Minibinder mutations against an archaeal ribosomal protein S18 alanine acetyltransferase

The target was an archaeal ribosomal protein S18 alanine acetyltransferase: MRCIAEPASATRERTGDGTPRSSATLRGFRVSDVPYIVPIVADALREHYDPALYPSLSANWPEGFLVATDPSDVPIAFLLGVHQVEGEGRVLMFAVDRDHRDLGLGTLLMNEFLAHCREKQLRRVTLEVRVSNATAIRFYARFRFSVVDLLRGYYSDGENGYQMARDVG

The starting design was an 83-residue minibinder: MEREELVEKLVEELAQFMKHASKVYKKKKEKGKVSEKQEKEYKELKEKGEKLIKLFRKAKNYPEAQIMFYAFKSQYRSIMGSF

The two are predicted to dock like this:
Amino acid sequence: MRCIAEPASATRERTGDGTPRSSATLRGFRVSDVPYIVPIVADALREHYDPALYPSLSANWPEGFLVATDPSDVPIAFLLGVHQVEGEGRVLMFAVDRDHRDLGLGTLLMNEFLAHCREKQLRRVTLEVRVSNATAIRFYARFRFSVVDLLRGYYSDGENGYQMARDVG
Amino acid sequence: MEREELVEKLVEELAQFMKHASKVYKKKKEKGKVSEKQEKEYKELKEKGEKLIKLFRKAKNYPEAQIMFYAFKSQYRSIMGSF
Repeated sequence: MRCIAEPASATRERTGDGTPRSSATLRGFRVSDVPYIVPIVADALREHYDPALYPSLSANWPEGFLVATDPSDVPIAFLLGVHQVEGEGRVLMFAVDRDHRDLGLGTLLMNEFLAHCREKQLRRVTLEVRVSNATAIRFYARFRFSVVDLLRGYYSDGENGYQMARDVG
Repeated sequence: MEREELVEKLVEELAQFMKHASKVYKKKKEKGKVSEKQEKEYKELKEKGEKLIKLFRKAKNYPEAQIMFYAFKSQYRSIMGSF
């Protein structure tokens, strides 16, 4: 799976009143995260991009590049969003470390990303997903994305992609 | 949409971006707002953009090409926004 979505929900709970479901913290991307993000991308997306791409992508829209960290501030998941001048956001990468799946990290990241989209006054968010990735398609549908186009031969192995979109509001 | 159409749209978007970037650069240079370092960096990015057009026309990994396009735009803005 190239775009990882976790179906489980996680809610951050108050310390001292109950057991946390997840100890992950959300924050913005830092250049020091790159050595931890590269292995996540390699494992989850099977891609090896030039490490210099990540700071360049962050500079597009720093608030759109979100990182989830463990208690030691080590990245364990991320969502990389960008925007265009027409008020459209796009999710370029979205991955969760193999050992931290099913903890609701995808839900936490998507909720925060959509909040930042509203703060940016974006009108629309798009993404692409393999037509075979039923788990991710269901995840995005729960976040009110719907299929708006079929992208024939979109992936390098010839698989089609769906373009999915939602309004921001 | 077919892959060939996706590729052509990406190539067109990159070409349009490079035309706009050239206009912005020329205006800044005419106003004396471009250092020798920035001029060298701009020329290197322009050459990269021309190579990316060729790469995108032959791209088998279209999602990667889009990532490279967004990164390229950010790299250009970093140089020009530092003026």

All structures and binding effects described here were computed, and none were measured.

Swapped into the starting design, S74G boosted predicted binding. In the binder's third helix, S74 had hydrogen-bonded to the backbone of target S56, whereas glycine only grazed target S56, A59 and N60. Losing the side chain may have let the two helices sit together more comfortably. This candidate became the reference, the best design so far and the base for further mutations.

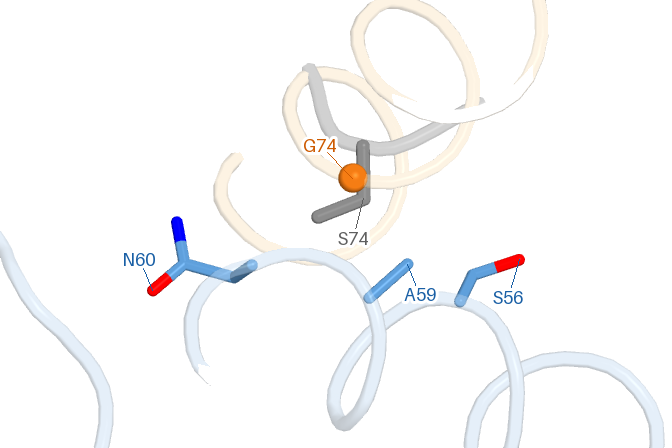
S74G near target S56, A59 and N60, with the old side chain in gray, the new one in orange and target residues in blue. Throughout, dashed lines are the polar contacts of just the one model drawn; the description keeps to bonds found in a majority of the models.

The L6Y+Y70R+A71S candidate was predicted to associate with the target far less readily than the reference. Binder L6 had rested against target L151, A71 against L57, and Y70 against V82, Q84, R90 and L92. No reliable bound arrangement emerged for the candidate. Added charge and polarity on a largely nonpolar surface could have been responsible, but no single mutation could be blamed.

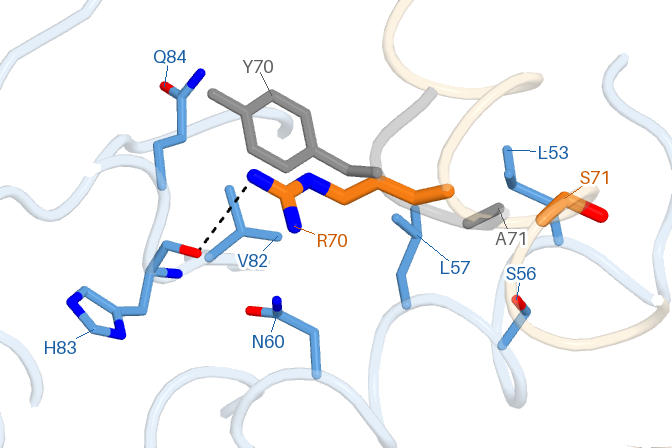
Y70R and A71S with target L53, S56, L57, N60, V82 and Q84.

When Y70S was applied to the reference, predicted binding went up. Serine gave up the tyrosine's hydrogen bond to target Q84 and most of its packing, keeping V82 and adding a backbone hydrogen bond to target N60. Binder R3 and Q66 also each lost a hydrogen bond. Despite its many contacts, the ring may have been too bulky for this spot. Y70S was carried forward.

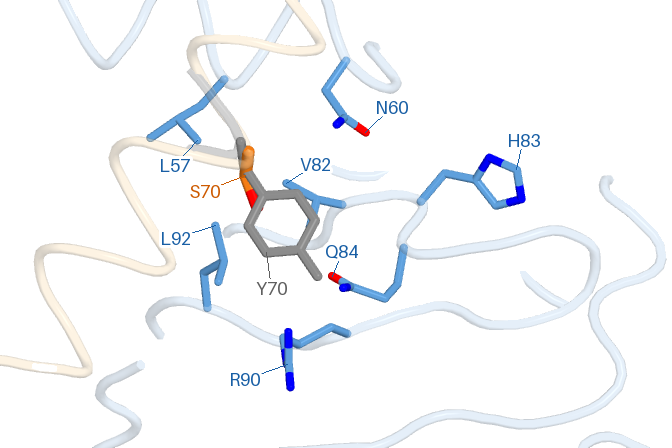
Y70S among target N60, V82, Q84, R90 and L92.

The H20R variant was a weaker predicted binder than the reference. Neither residue at this position in the binder's first helix made lasting contact with the target, so the interface offered no explanation. H20 was retained.

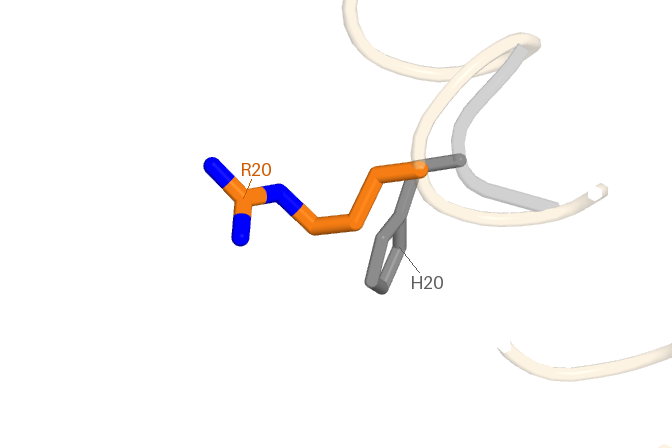
H20R, with no target residue close enough to be drawn.

The Q66L mutant was expected to bind far less avidly than the reference. Q66, in the third helix, had hydrogen-bonded to target R90. Leucine lay against target R2, R90 and Y154 but could form no such bond. A nonpolar side chain between two arginines was probably a poor match, and glutamine stayed.

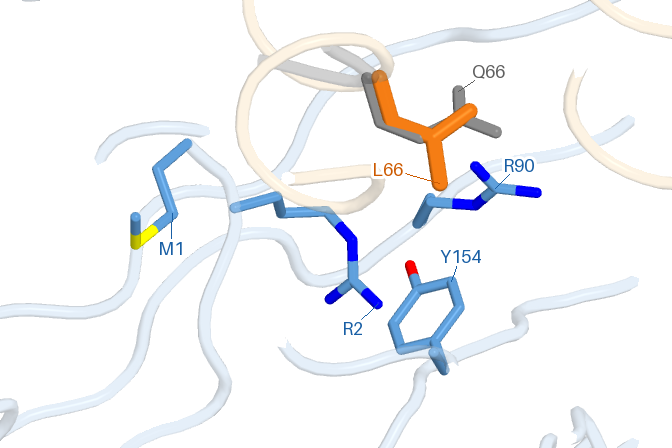
Q66L beside target M1, R2, R90 and Y154.

Y62K+I67L+K73Q yielded a far looser binder in the prediction. K62 still touched target Y154, and L67 added target L53 to the isoleucine's partners, Y49, L57 and M93. Q73 kept the lysine's hydrogen bond to the target Q84 backbone and gained one to N60. Other contacts also formed, but binder M1 lost its backbone pairing with target R152 and binder E64 left target Y49. Those losses may have outweighed the gains, and the set was dropped.

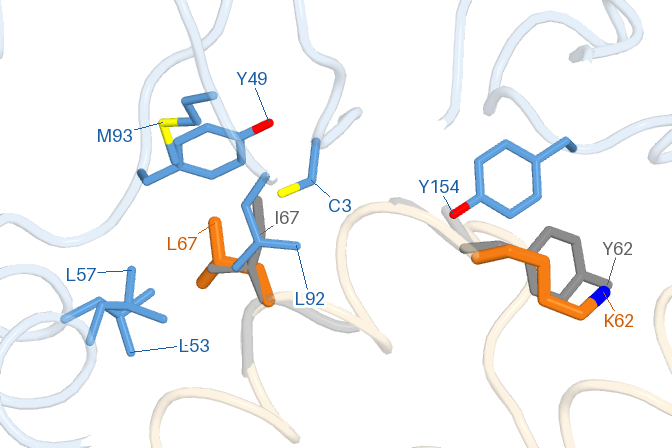
I67L and Y62K with target Y49, L53, L57, M93 and Y154.

Introduced alone into the reference, I67L impaired predicted binding. Leucine again reached target L53 as well as Y49, L57 and M93, so shape seemed to matter more than reach. Isoleucine, which branches nearer the backbone, may have fitted this hydrophobic patch better, and it was kept. The decline was smaller than in the preceding triple, suggesting that Y62K, K73Q or both had added to the cost there.

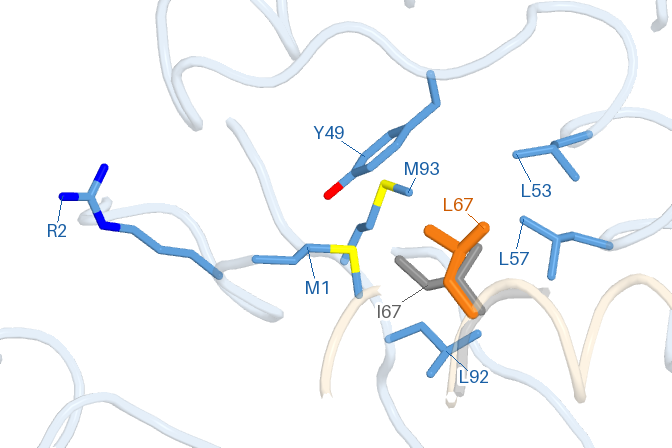
I67L among target Y49, L53, L57, L92 and M93.

The target was predicted to engage the E64D candidate far less readily than the reference. E64, early in the third helix, had lain against target Y49. The shorter aspartate hydrogen-bonded to that tyrosine but put its negative charge near target E47. Binder I67 also lost target L57, and binder S70 its bond to target N60. Charge repulsion may have shifted the helix, and E64 was retained.

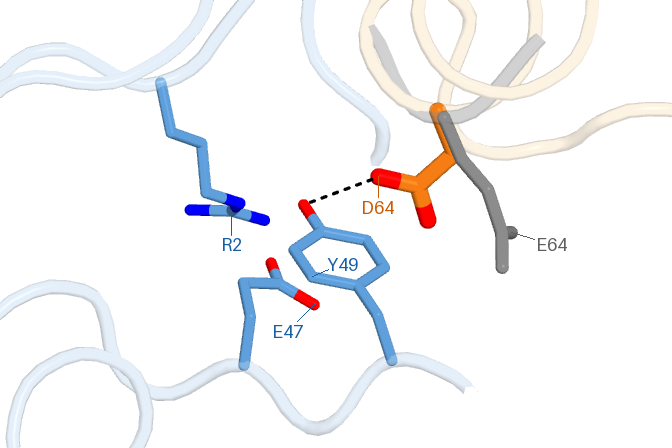
E64D near target R2, E47 and Y49.

With K73P applied, predicted binding went down sharply. Binder K73 had hydrogen-bonded to the backbone of target Q84, and the mutant could not be placed on the target with any certainty. Proline cannot donate that bond and tends to kink helices, so it plausibly distorted the third helix. It was not kept.

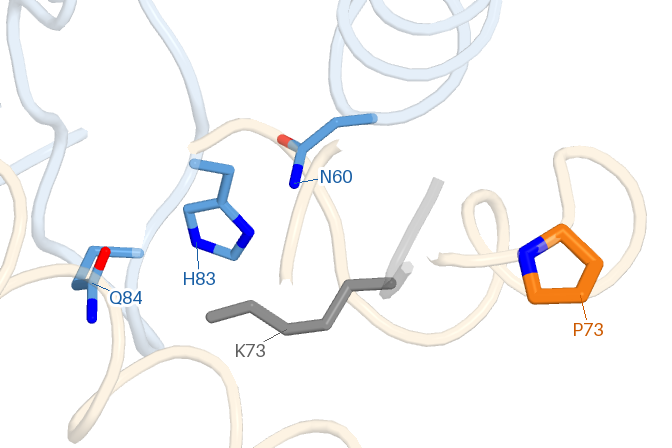
K73P laid onto the reference pose, near target N60, H83 and Q84.

The M1E variant was a much weaker predicted binder than the reference. The backbone of binder M1 had hydrogen-bonded to target D149, L150 and R152, and the variant had no dependable docked structure. Glutamate could in principle make the same backbone bonds, so the loss may have come from its charge near target D149. Methionine stayed.

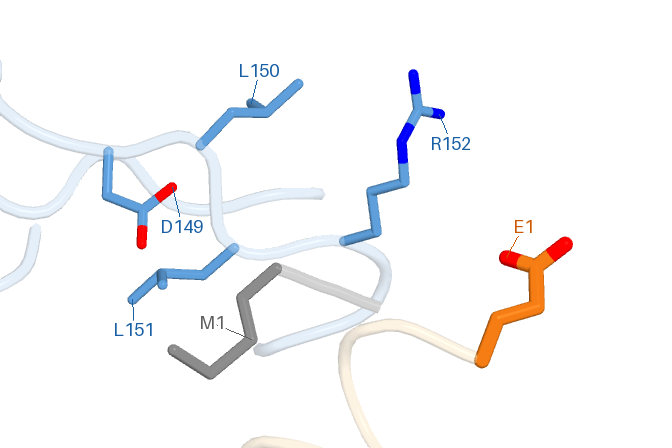
M1E laid onto the reference pose, alongside target D149, L150, L151 and R152.

The R3L+Y62R+A71D mutant was expected to bind much less avidly than the reference. Binder R3 had hydrogen-bonded to the target G153 backbone, Y62 had leaned on target Y154, and A71 on target L57. The mutant's binding geometry was unresolved. Removing the arginine's bond or setting a carboxylate against leucine could each have hurt, but the effects were inseparable, and all three mutations were discarded.

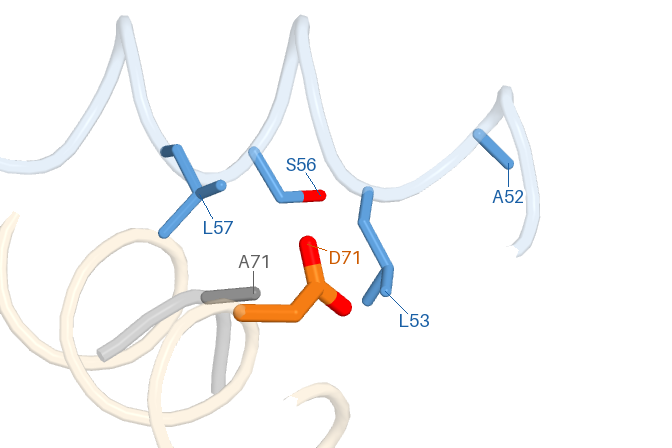
A71D laid onto the reference pose, near target A52, L53, S56 and L57.

S70Q yielded a binder predicted to be about equivalent to the reference. Like serine, glutamine hydrogen-bonded to target N60 and touched V82, and it also reached target L92. Meanwhile, binder M1 lost its bond to target D149. The position apparently had room for a longer, flexible polar side chain without gaining from it, so S70 remained.

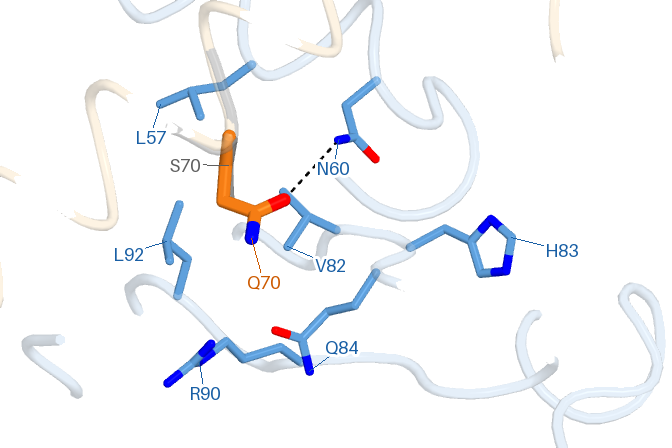
S70Q with target N60, V82, Q84, R90 and L92.

Swapped into the reference, Y62Q+I67A+R77S weakened predicted binding. Q62 stayed against target Y154, but A67 kept only target Y49, losing L57 and M93. S77 no longer made the arginine's hydrogen bond to the target N60 backbone, and binder Q75 came away from target S56. An underfilled hydrophobic patch and the missing bonds were both plausible causes, and the reference was unchanged.

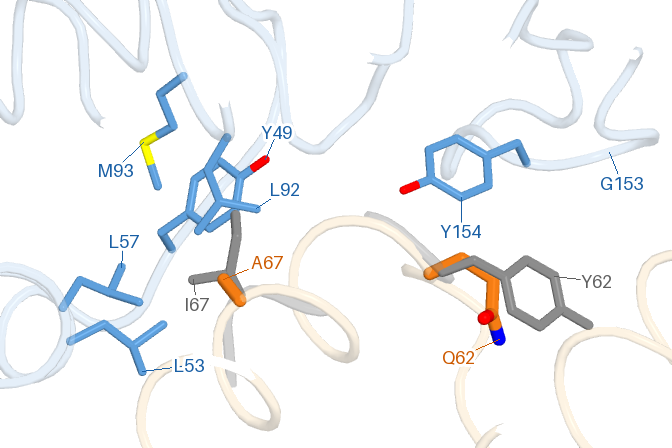
I67A and Y62Q with target Y49, L57, M93 and Y154.

The L6I+Y62L+I67V candidate was predicted to associate more readily than the reference. Binder I6 kept the leucine's contacts with target L151 and Y154, and L62 took the tyrosine's place against Y154. V67 retained target Y49, L57 and M93 and added L92. Valine preserved isoleucine's branching near the backbone and may have seated better, though the gain could be credited only to the set. This became the new reference.

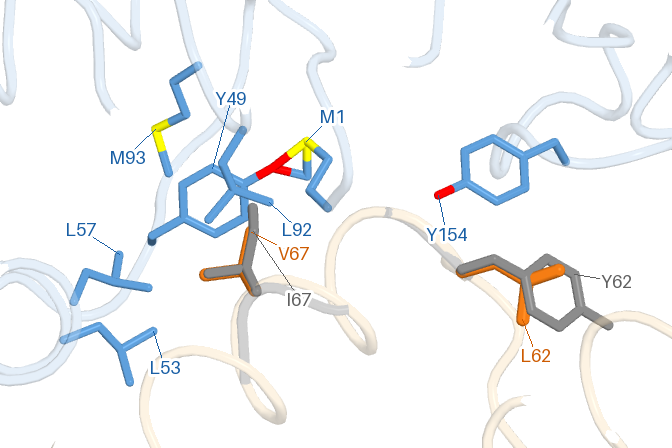
I67V and Y62L with target Y49, L57, L92, M93 and Y154.

When E64I was applied, predicted binding fell steeply. Binder E64 had been lying against target Y49, and no convincing complex was obtained with isoleucine. Since aspartate had also fared badly, neither negative charge nor hydrophobicity alone seemed sufficient, and glutamate's length and flexibility may have mattered. E64 was kept.

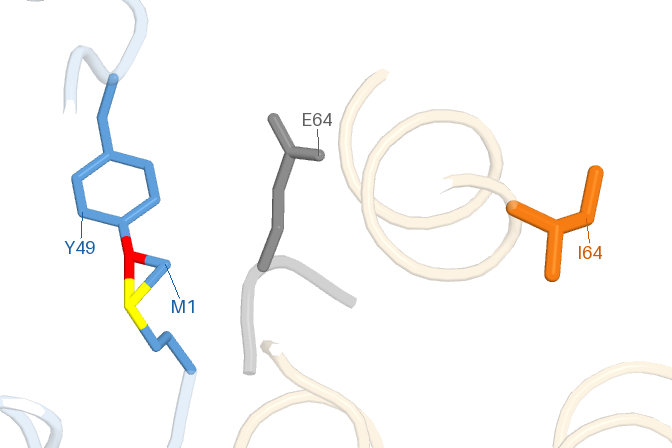
E64I laid onto the reference pose, near target M1 and Y49.

The best design overall carried L6I+Y62L+I67V+Y70S+S74G. It had a confidently modelled interface and was predicted to bind far better than the starting design.

Its sequence was: MEREEIVEKLVEELAQFMKHASKVYKKKKEKGKVSEKQEKEYKELKEKGEKLIKLFRKAKNLPEAQVMFSAFKGQYRSIMGSF

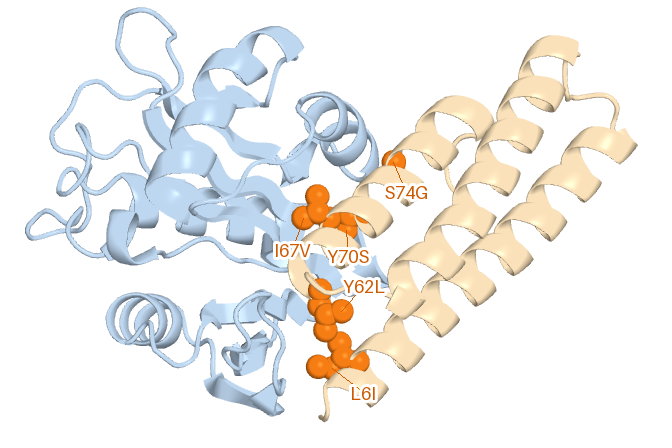
The final complex, with the target in pale blue, the binder in pale orange and side chains that differ from the start as orange spheres.

The predictions favored a binder that held this target through both its N-terminus and its third helix. At the N-terminus, binder M1 and R3 hydrogen-bonded to the target stretch from D149 to G153, and binder E2 formed a salt bridge with target R152. Nonpolar side chains at binder 6 and 62, together with P63, covered target L151, Y154 and Y155.

Along the third helix, the favored pattern was glutamate at 64 against target Y49, glutamine at 66 near the target's arginines, and valine or isoleucine at 67 on the patch formed by target Y49, L57 and M93. Serine or glutamine suited 70, glycine suited 74, and alanine at 71, against target L57, was replaced only in unfavorable combinations. Binder K73, Q75 and R77 supplied hydrogen bonds to target Q84, S56 and N60, respectively.

The predictions argued against glutamate at binder position 1, arginine at 20, aspartate or isoleucine at 64, leucine at 66 or 67, tyrosine at 70 and proline at 73. Touching more of the target was no reliable guide, as the improvements came with smaller or reshaped side chains.